# Mutations at a nanobody interface with an anti-sigma B factor antagonist

Target, an anti-sigma B factor antagonist from Rhodocyclales: MPGSGTQQMTPVGGITIYNAGELKAQLLQRLEETELLELDLSRVDELDSAGLQVLVLAKREAQRRQRHLAIVAHSAEVQEVFDLLGLARWFGDPMLMHADSHRAAAAREA

Starting nanobody (VHH): EVQLLESGGGEVQPGGSLRLSCAASGFTVSTDVMSWYRQAPGKQREWVSVILPSGFTGYAESVKGRFTISRDNAKNTLYLQMSSLRAEDTAVYYCARFPSLNLLKKSVSWGQGTLVTVKP

Predicted starting complex, target first:
């Protein structure tokens, strides 16, 4: 039963050319298994253009499959890049994204 | 050494078209995240468009359907094709390059800009 429930992924460290292919495969597999995939980027401290492209591809594929990929937390550095590139709105509602970031950070501290 | 040189700006009537160019050196435009920004008098610089190495393109809502970002890899040049121009498109347009290896370092390279004026 695809799309039943919610899964979360929390990449740690880099999303780069060195692991982008594996991350892409994991994201696409999770999108077949669940209706909502929550992606927590608060522990990402390195992002190259290959990594960014995997995130964009996954979001477009979720939209094509009528599934949801939501970024629920950002490091400040990732947020700044997404804002600079005009991608924050494209990945989701800025107001909802900020609320999700706060909620995710609070849950992790607890 | 990264260098970006914009050209193609000028005066145009409402409804007209212009193509902006950004000649790049010191890196390859096709492997980097490239973007256009603009700054109207008295306004903050705002994002206009982005192109990723994969060919994904994004646009600010105010220009979607009227502007097209593209690149010519043989000339190592980024373009912004602007059509159906309006007075609110009057601004200095900037080409920007984001380093491909770590976007979070934010060592963004900027061109000097080219002025687009849409006359009444």
């Amino acid at each position: 039963m695809p799309g039943s429930g919610t899964q979360q992924m929390t990449p740690v460290g880099g999303i780069t050319i060195y692991n982008a292919g594996e991350l892409k495969a994991q994201l696409l597999q999770r999108l077949e298994e669940t209706e909502l995939l929550e992606l927590d980027l608060s522990r990402v401290d390195e992002l190259d253009s290959a990594g960014l492209q995997v995130l964009v591809l996954a979001k477009r594929e979720a939209q094509r499959r009528q599934r949801h990929l939501a970024i629920v937390a950002h490091s400040a550095e990732v947020q700044e890049v997404f804002d600079l590139l005009g991608l924050a709105r494209w990945f989701g509602d800025p107001m909802l994204m900020h609320a999700d970031s706060h909620r995710a950070a609070a849950a992790r501290e607890a | 050494e990264v260098q970006l040189l914009e050209s193609g700006g000028g005066e145009v009537q409402p409804g007209g078209s212009l193509r902006l160019s950004c000649a790049a050196s010191g890196f390859t435009v096709s492997t980097d995240v490239m973007s256009w920004y603009r700054q109207a008098p008295g306004k903050q610089r705002e994002w206009v468009s982005v192109i990723l190495p994969s060919g994904f393109t994004g646009y600010a809502e105010s220009v979607k359907g009227r502007f097209t970002i593209s690149r010519d890899n043989a000339k190592n040049t980024l373009y912004l094709q602007m059509s159906s121009l309006r007075a609110e498109d009057t601004a200095v347009y900037y080409c920007a390059r984001f380093p491909s290896l770590n976007l979070l370092k934010k060592s963004v390279s900027w061109g000097q800009g080219t002025l687009v004026t849409v006359k009444p």

The site combined a helical, largely hydrophobic surface of the target (Leu52, Val56, Val81, Leu84, Leu85, Trp90) with polar Ser49 and Gln53 and a loop carrying Glu46, Leu47 and Asp48. The binder's CDR2 lay against Gln53 and Val56, its framework met Leu84 and Leu85, and its CDR3 reached the loop. Residues are numbered sequentially along each chain, not by an antibody scheme. Nothing was made or assayed: all structures and outcomes were computed.

## K106G

Set against the starting design, K106G was predicted to be equivalent and was not kept. Binder Lys106 had formed a salt bridge with target Glu80, whereas glycine made no stable contact. The ion pair apparently contributed little in this pose.

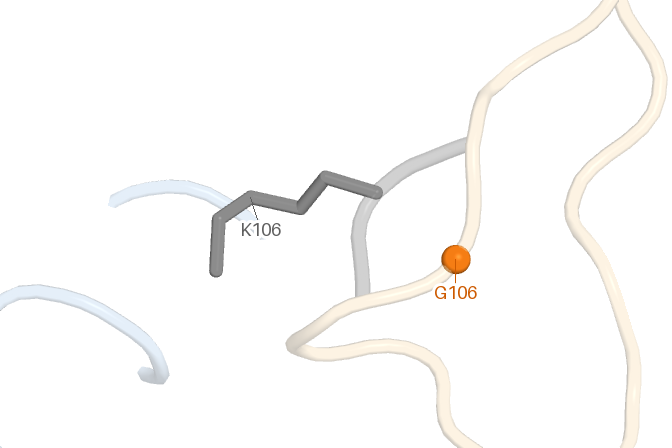
K106G, with the old binder overlaid on the new pose (old side chain gray, new residue orange; target residues, otherwise blue, are too distant to appear). In every panel, a dashed line is a polar contact in that particular model; only those that persist from model to model count as bonds in the text.

## P53N

When P53N was put into the binder, predicted affinity fell. In CDR2, Pro53 had rested against target Gln53. Asparagine kept that contact and hydrogen-bonded to target Ser49 and Gln53, but neighbouring binder Ser54 lost its backbone bond to Gln53. In this setting, proline's rigidity may have been worth more than the added bonds.

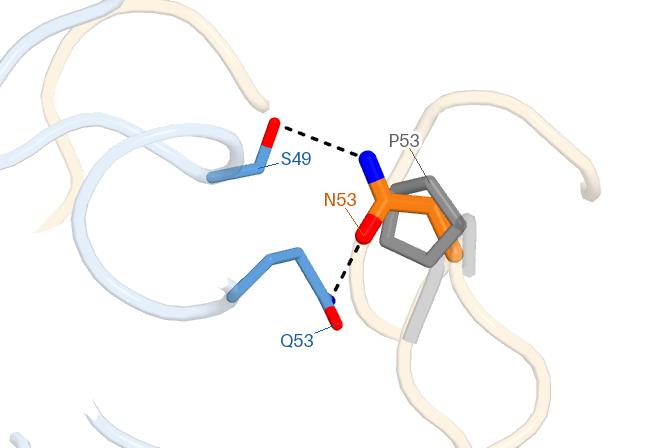
P53N beside target Ser49 and Gln53.

## V50S

The V50S variant's modelled binding fell short of the running best. Valine and serine at this CDR2 position both only grazed target Leu85, and the binder gained some packing elsewhere, so the contacts did not explain the decline.

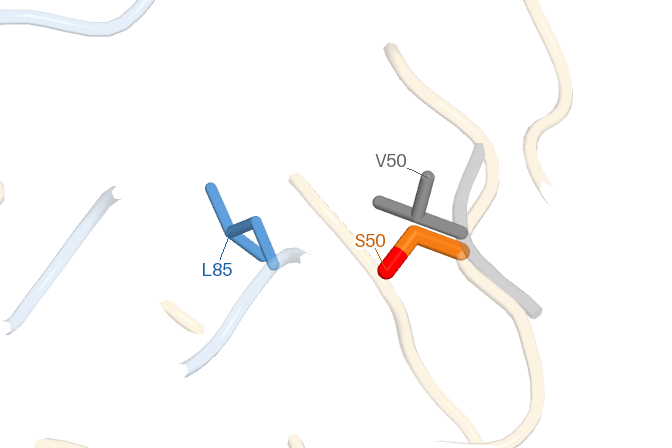
V50S beside target Leu85.

## T31Y/P53T

According to the prediction, T31Y/P53T bound the target worse than the running best. Position 31 in CDR1 made no lasting contact with either side chain. Threonine at 53 exchanged proline's packing against target Gln53 for a hydrogen bond to Ser49. That exchange was a plausible cause, although neither mutation was tried alone.

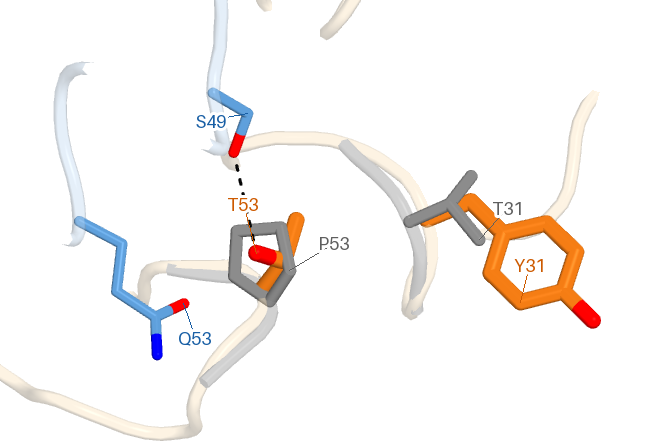
T31Y/P53T with target Ser49 and Gln53.

## N102R

Against the target, N102R was predicted to perform better than the running best, and it was carried forward. Asn102 in CDR3 had brushed target Glu46, Leu47 and Asp48, while arginine held no persistent contact. Binder Lys105 gained packing against target Leu84, but binder Leu103 lost its hold on Leu47 and Ser54 lost a bond to Gln53. The contacts offered no clear explanation, though long-range attraction to the acidic loop may have helped.

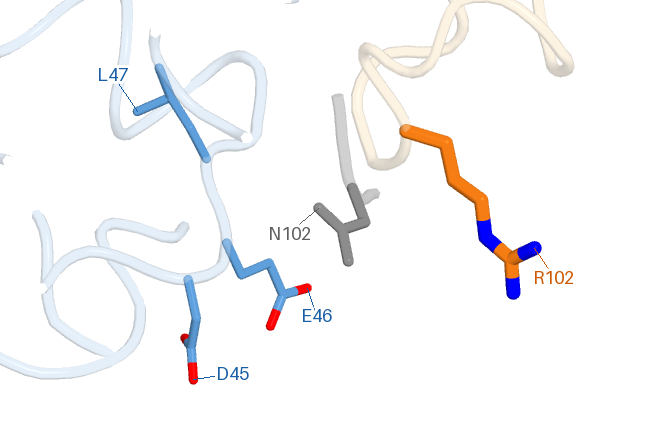
N102R near target Asp45, Glu46 and Leu47.

## L103R

Relative to the running best, now carrying N102R, L103R was computed to be far worse. Leu103 in CDR3 had nestled against target Asp48, Leu52 and Val81, and arginine kept none of these contacts. Binder Leu101 took up some of that surface, but the backbone bond between binder Ser100 and target Ser49 disappeared. A charged group was probably ill suited to this partly hydrophobic patch.

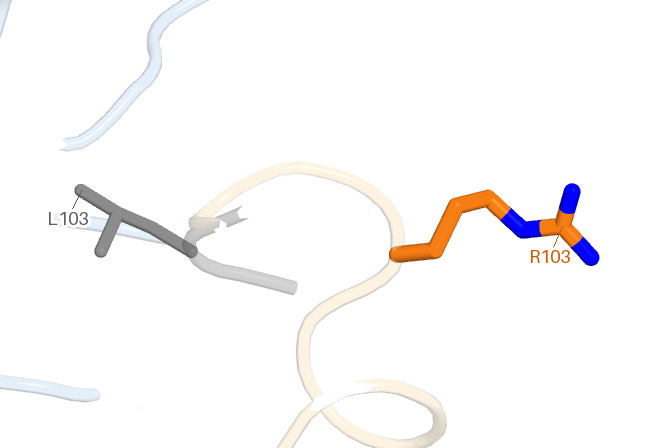
L103R, with the old binder overlaid on the new pose and no target residue near enough to draw.

## P53Q/F98Y

With P53Q/F98Y in the binder, expected affinity fell sharply. Tyrosine at 98 in CDR3 retained phenylalanine's contacts with target Leu84 and Leu85. The new glutamine bonded to target Ser49 instead of lying against target Gln53, and binder Ser54 lost its backbone bond. Either a disturbed CDR2 or a hydroxyl placed beside leucines could have been responsible.

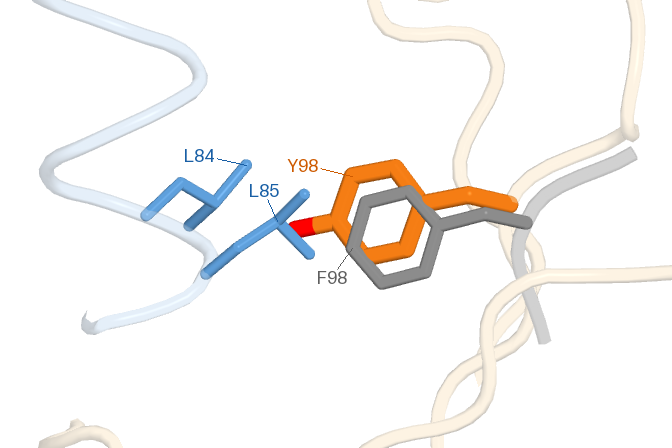
F98Y against target Leu84 and Leu85.

## P53R

In predicted binding, the P53R variant underperformed the running best by a wide margin. Arginine only skimmed target Ser49 and Gln53, giving up proline's packing, and binder Leu104 replaced Leu103 against target Val81. Position 53 seemed to accommodate a long, charged side chain poorly.

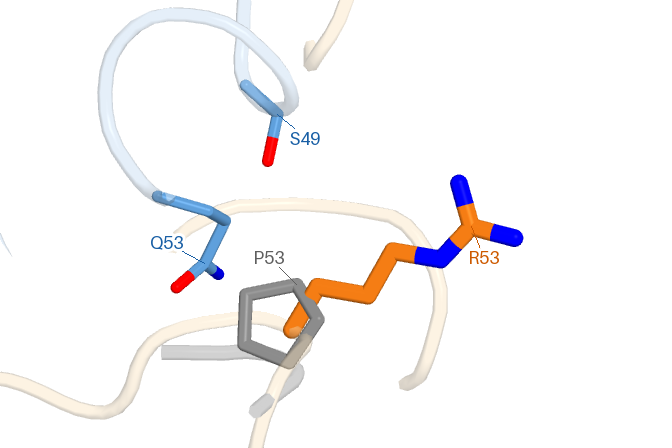
P53R near target Ser49 and Gln53.

## S100E/L103I

The prediction had S100E/L103I binding worse than the running best. In CDR3, Glu100 preserved the backbone pairing with target Ser49 and added a bond to it, while Ile103 extended leucine's contacts to target Ser49 and Leu85. These richer contacts did not account for the result. Repulsion between glutamate and the acidic loop was one possibility, but the mutations were not separated.

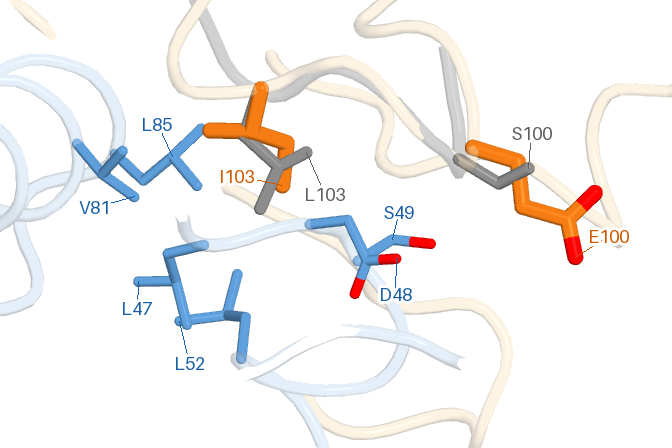
S100E/L103I with target Leu47, Asp48, Ser49, Leu52, Val81 and Leu85, the old binder overlaid on the new pose.

## F56D/K105R

Against the target, the modelled F56D/K105R candidate performed far worse than the running best. Phe56 in CDR2 had covered target Val56, Arg60, Leu87 and Trp90. Aspartate formed a salt bridge with Arg60 but no longer reached Leu87 or Trp90. In CDR3, Arg105 stayed against target Leu84 without lysine's backbone bond to Glu80. Loss of the aromatic ring seemed the likelier cause, though this pair could not establish it.

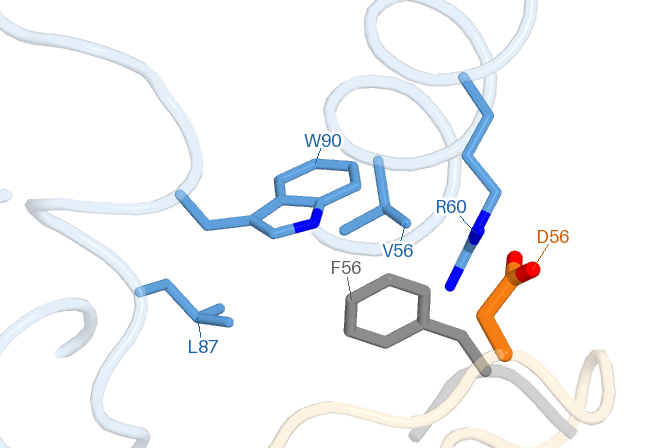
F56D with target Val56, Arg60, Leu87 and Trp90.

## L104G

Compared with the running best, L104G was predicted to be better, and it joined N102R. Although well packed in the starting design, Leu104 in CDR3 by now made only glancing contact with target Glu77, Glu80 and Leu84. Glycine remained marginally in touch with the latter two. No new contact explained the gain; perhaps glycine let the loop relax.

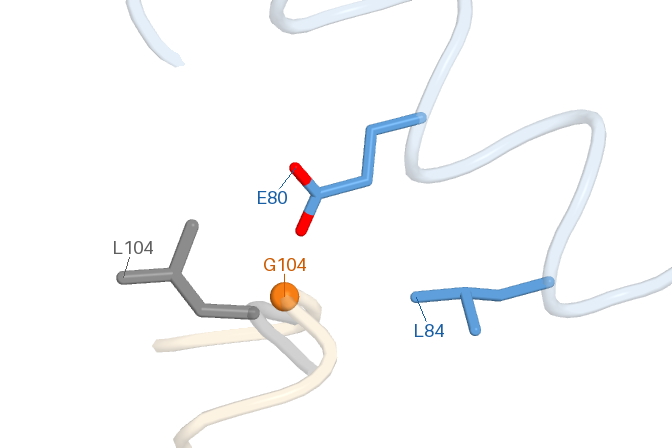
L104G near target Glu80 and Leu84, the old binder overlaid on the new pose.

## P53N/F56L

When P53N/F56L entered the N102R/L104G binder, computed affinity dropped steeply. Asn53 again hydrogen-bonded to target Ser49 and Gln53. Leucine at 56 met only target Leu57, leaving the whole patch that phenylalanine had covered. Hydrophobicity alone may therefore not suffice there, although P53N had already been unfavorable by itself.

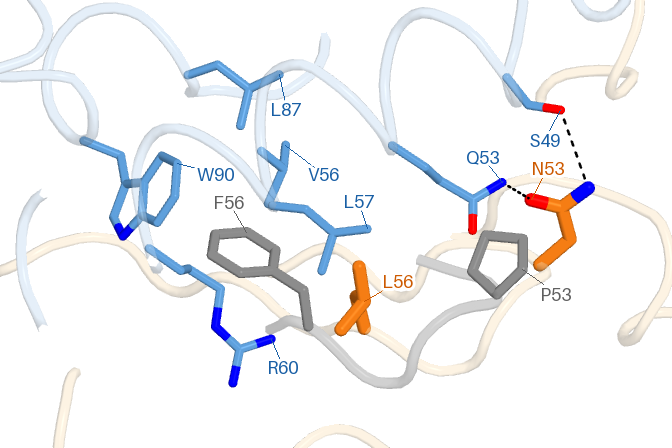
P53N/F56L with target Ser49, Gln53, Val56, Leu57, Arg60, Leu87 and Trp90.

## S54H

The S54H variant's predicted binding roughly paralleled the running best, which stayed unchanged. Histidine at this CDR2 position kept serine's backbone bond to target Gln53 and added packing and another hydrogen bond. The cost of desolvating these polar groups may have offset the additions.

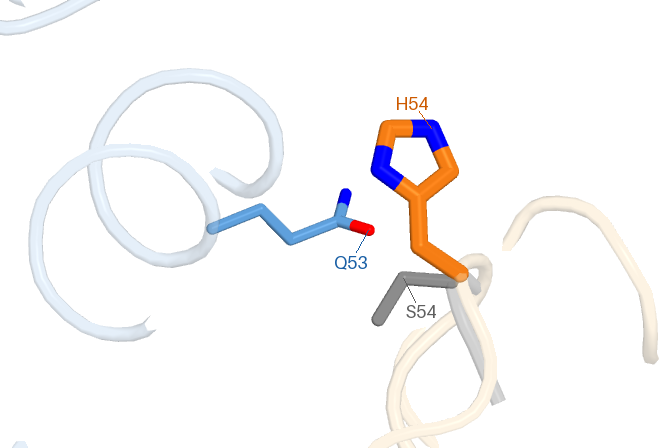
S54H beside target Gln53, the old binder overlaid on the new pose.

## F56D

According to the prediction, F56D bound far worse than the running best. Aspartate again paired with target Arg60 and touched Val56, while losing Leu87 and Trp90. Here the mutation was isolated, supporting the inference that a salt bridge could not replace a broad aromatic face on this patch.

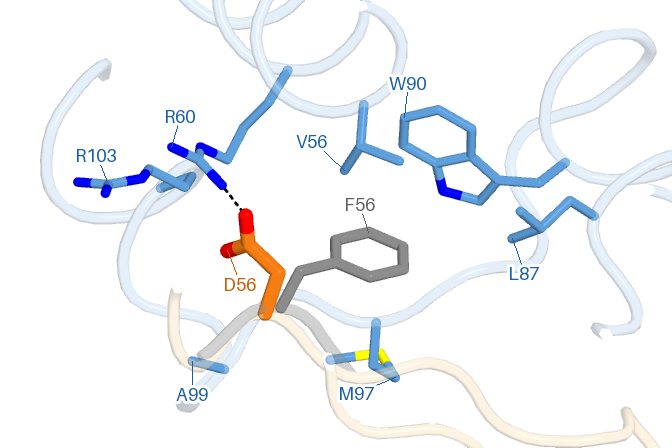
F56D among target residues including Val56, Arg60, Leu87 and Trp90.

## P53N/G58H

Against the target, P53N/G58H was computed to perform better than the running best, and both mutations were kept. Gly58 in CDR2 had made no stable contact, whereas histidine lay against target Leu87 and Trp90. Asn53 engaged target Gln53 through packing and hydrogen bonds. The pose shifted, bringing binder Val33 onto target Ser49 and Leu52, while binder Ser54 and Ser100 lost their backbone bonds to Gln53 and Ser49, respectively. Since P53N alone had been unfavorable earlier, His58 plausibly drove the gain or made asparagine useful, but G58H was never tried alone.

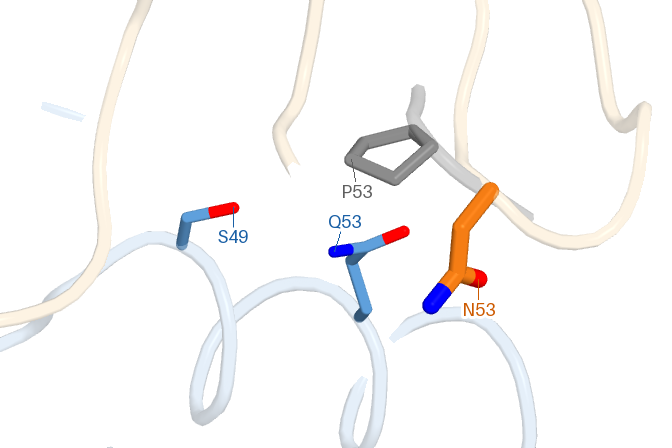
P53N with target Ser49 and Gln53.

## H58S/K106Y

Set against that new running best, H58S/K106Y was predicted to be worse. Ser58 scarcely reached target Leu87 and Trp90. Binder Lys106 had by now settled against the acidic loop, forming salt bridges with target Glu46 and Glu77, and tyrosine retained none of this. The pose moved again, and binder Val33 lost target Ser49 and Leu52. Either mutation could have contributed, since the earlier tolerance of K106G belonged to a different pose.

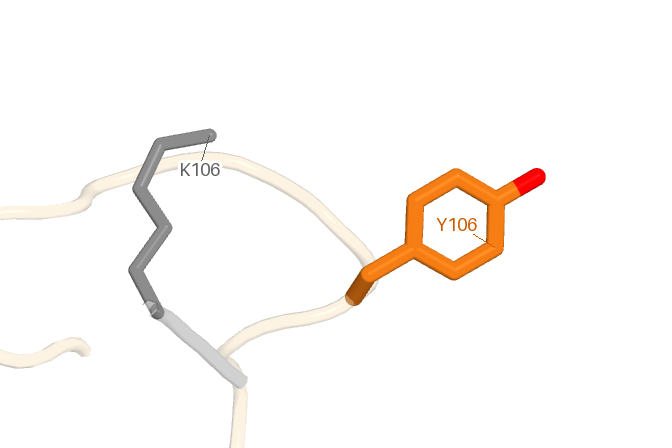
K106Y, with the old binder overlaid on the new pose and no target residue near enough to draw.

## P53N/G58H/N102R/L104G

The overall best design carried P53N/G58H/N102R/L104G. It was predicted to bind far better than the starting nanobody, with a confidently modelled interface.

Final sequence: EVQLLESGGGEVQPGGSLRLSCAASGFTVSTDVMSWYRQAPGKQREWVSVILNSGFTHYAESVKGRFTISRDNAKNTLYLQMSSLRAEDTAVYYCARFPSLRLGKKSVSWGQGTLVTVKP

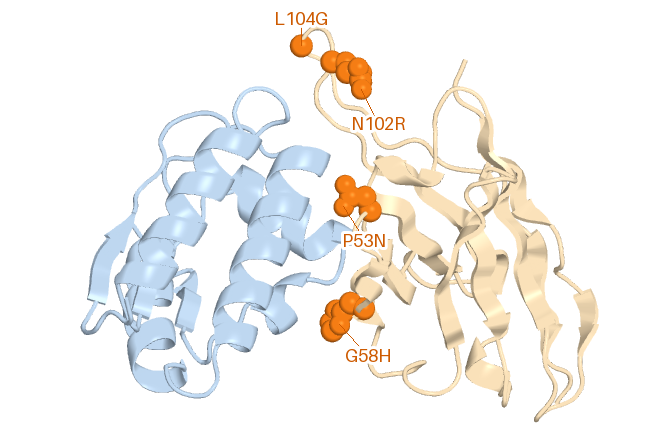
The final complex, with the target pale blue, the binder pale orange and the side chains that differ from the start as orange spheres.

The predictions favored ring-shaped side chains over the target's Leu87 and Trp90: phenylalanine at binder position 56, also covering Val56 and Arg60, and histidine at 58. Position 53 did best with a compact residue against target Gln53, either proline or, alongside His58, asparagine. Binder Val33, Tyr37, Trp47 and Phe98 covered the region around target Leu84 and Leu85, and binder Leu52 met Gln53 and Val56, although none was varied alone.

In the final CDR3, Pro99 paired with the backbone of target Ser49, Ser100 and Leu101 reached the target's Thr16 to Tyr18, and Lys106 supplied positive charge to Glu46 and Glu77. The predictions also preferred arginine at 102, glycine at 104 and valine at 50, despite little direct contact. They disfavored aspartate at 56 and arginine at 53 or 103, and gave no consistent reward for extra hydrogen bonds or salt bridges, least of all where these displaced nonpolar packing.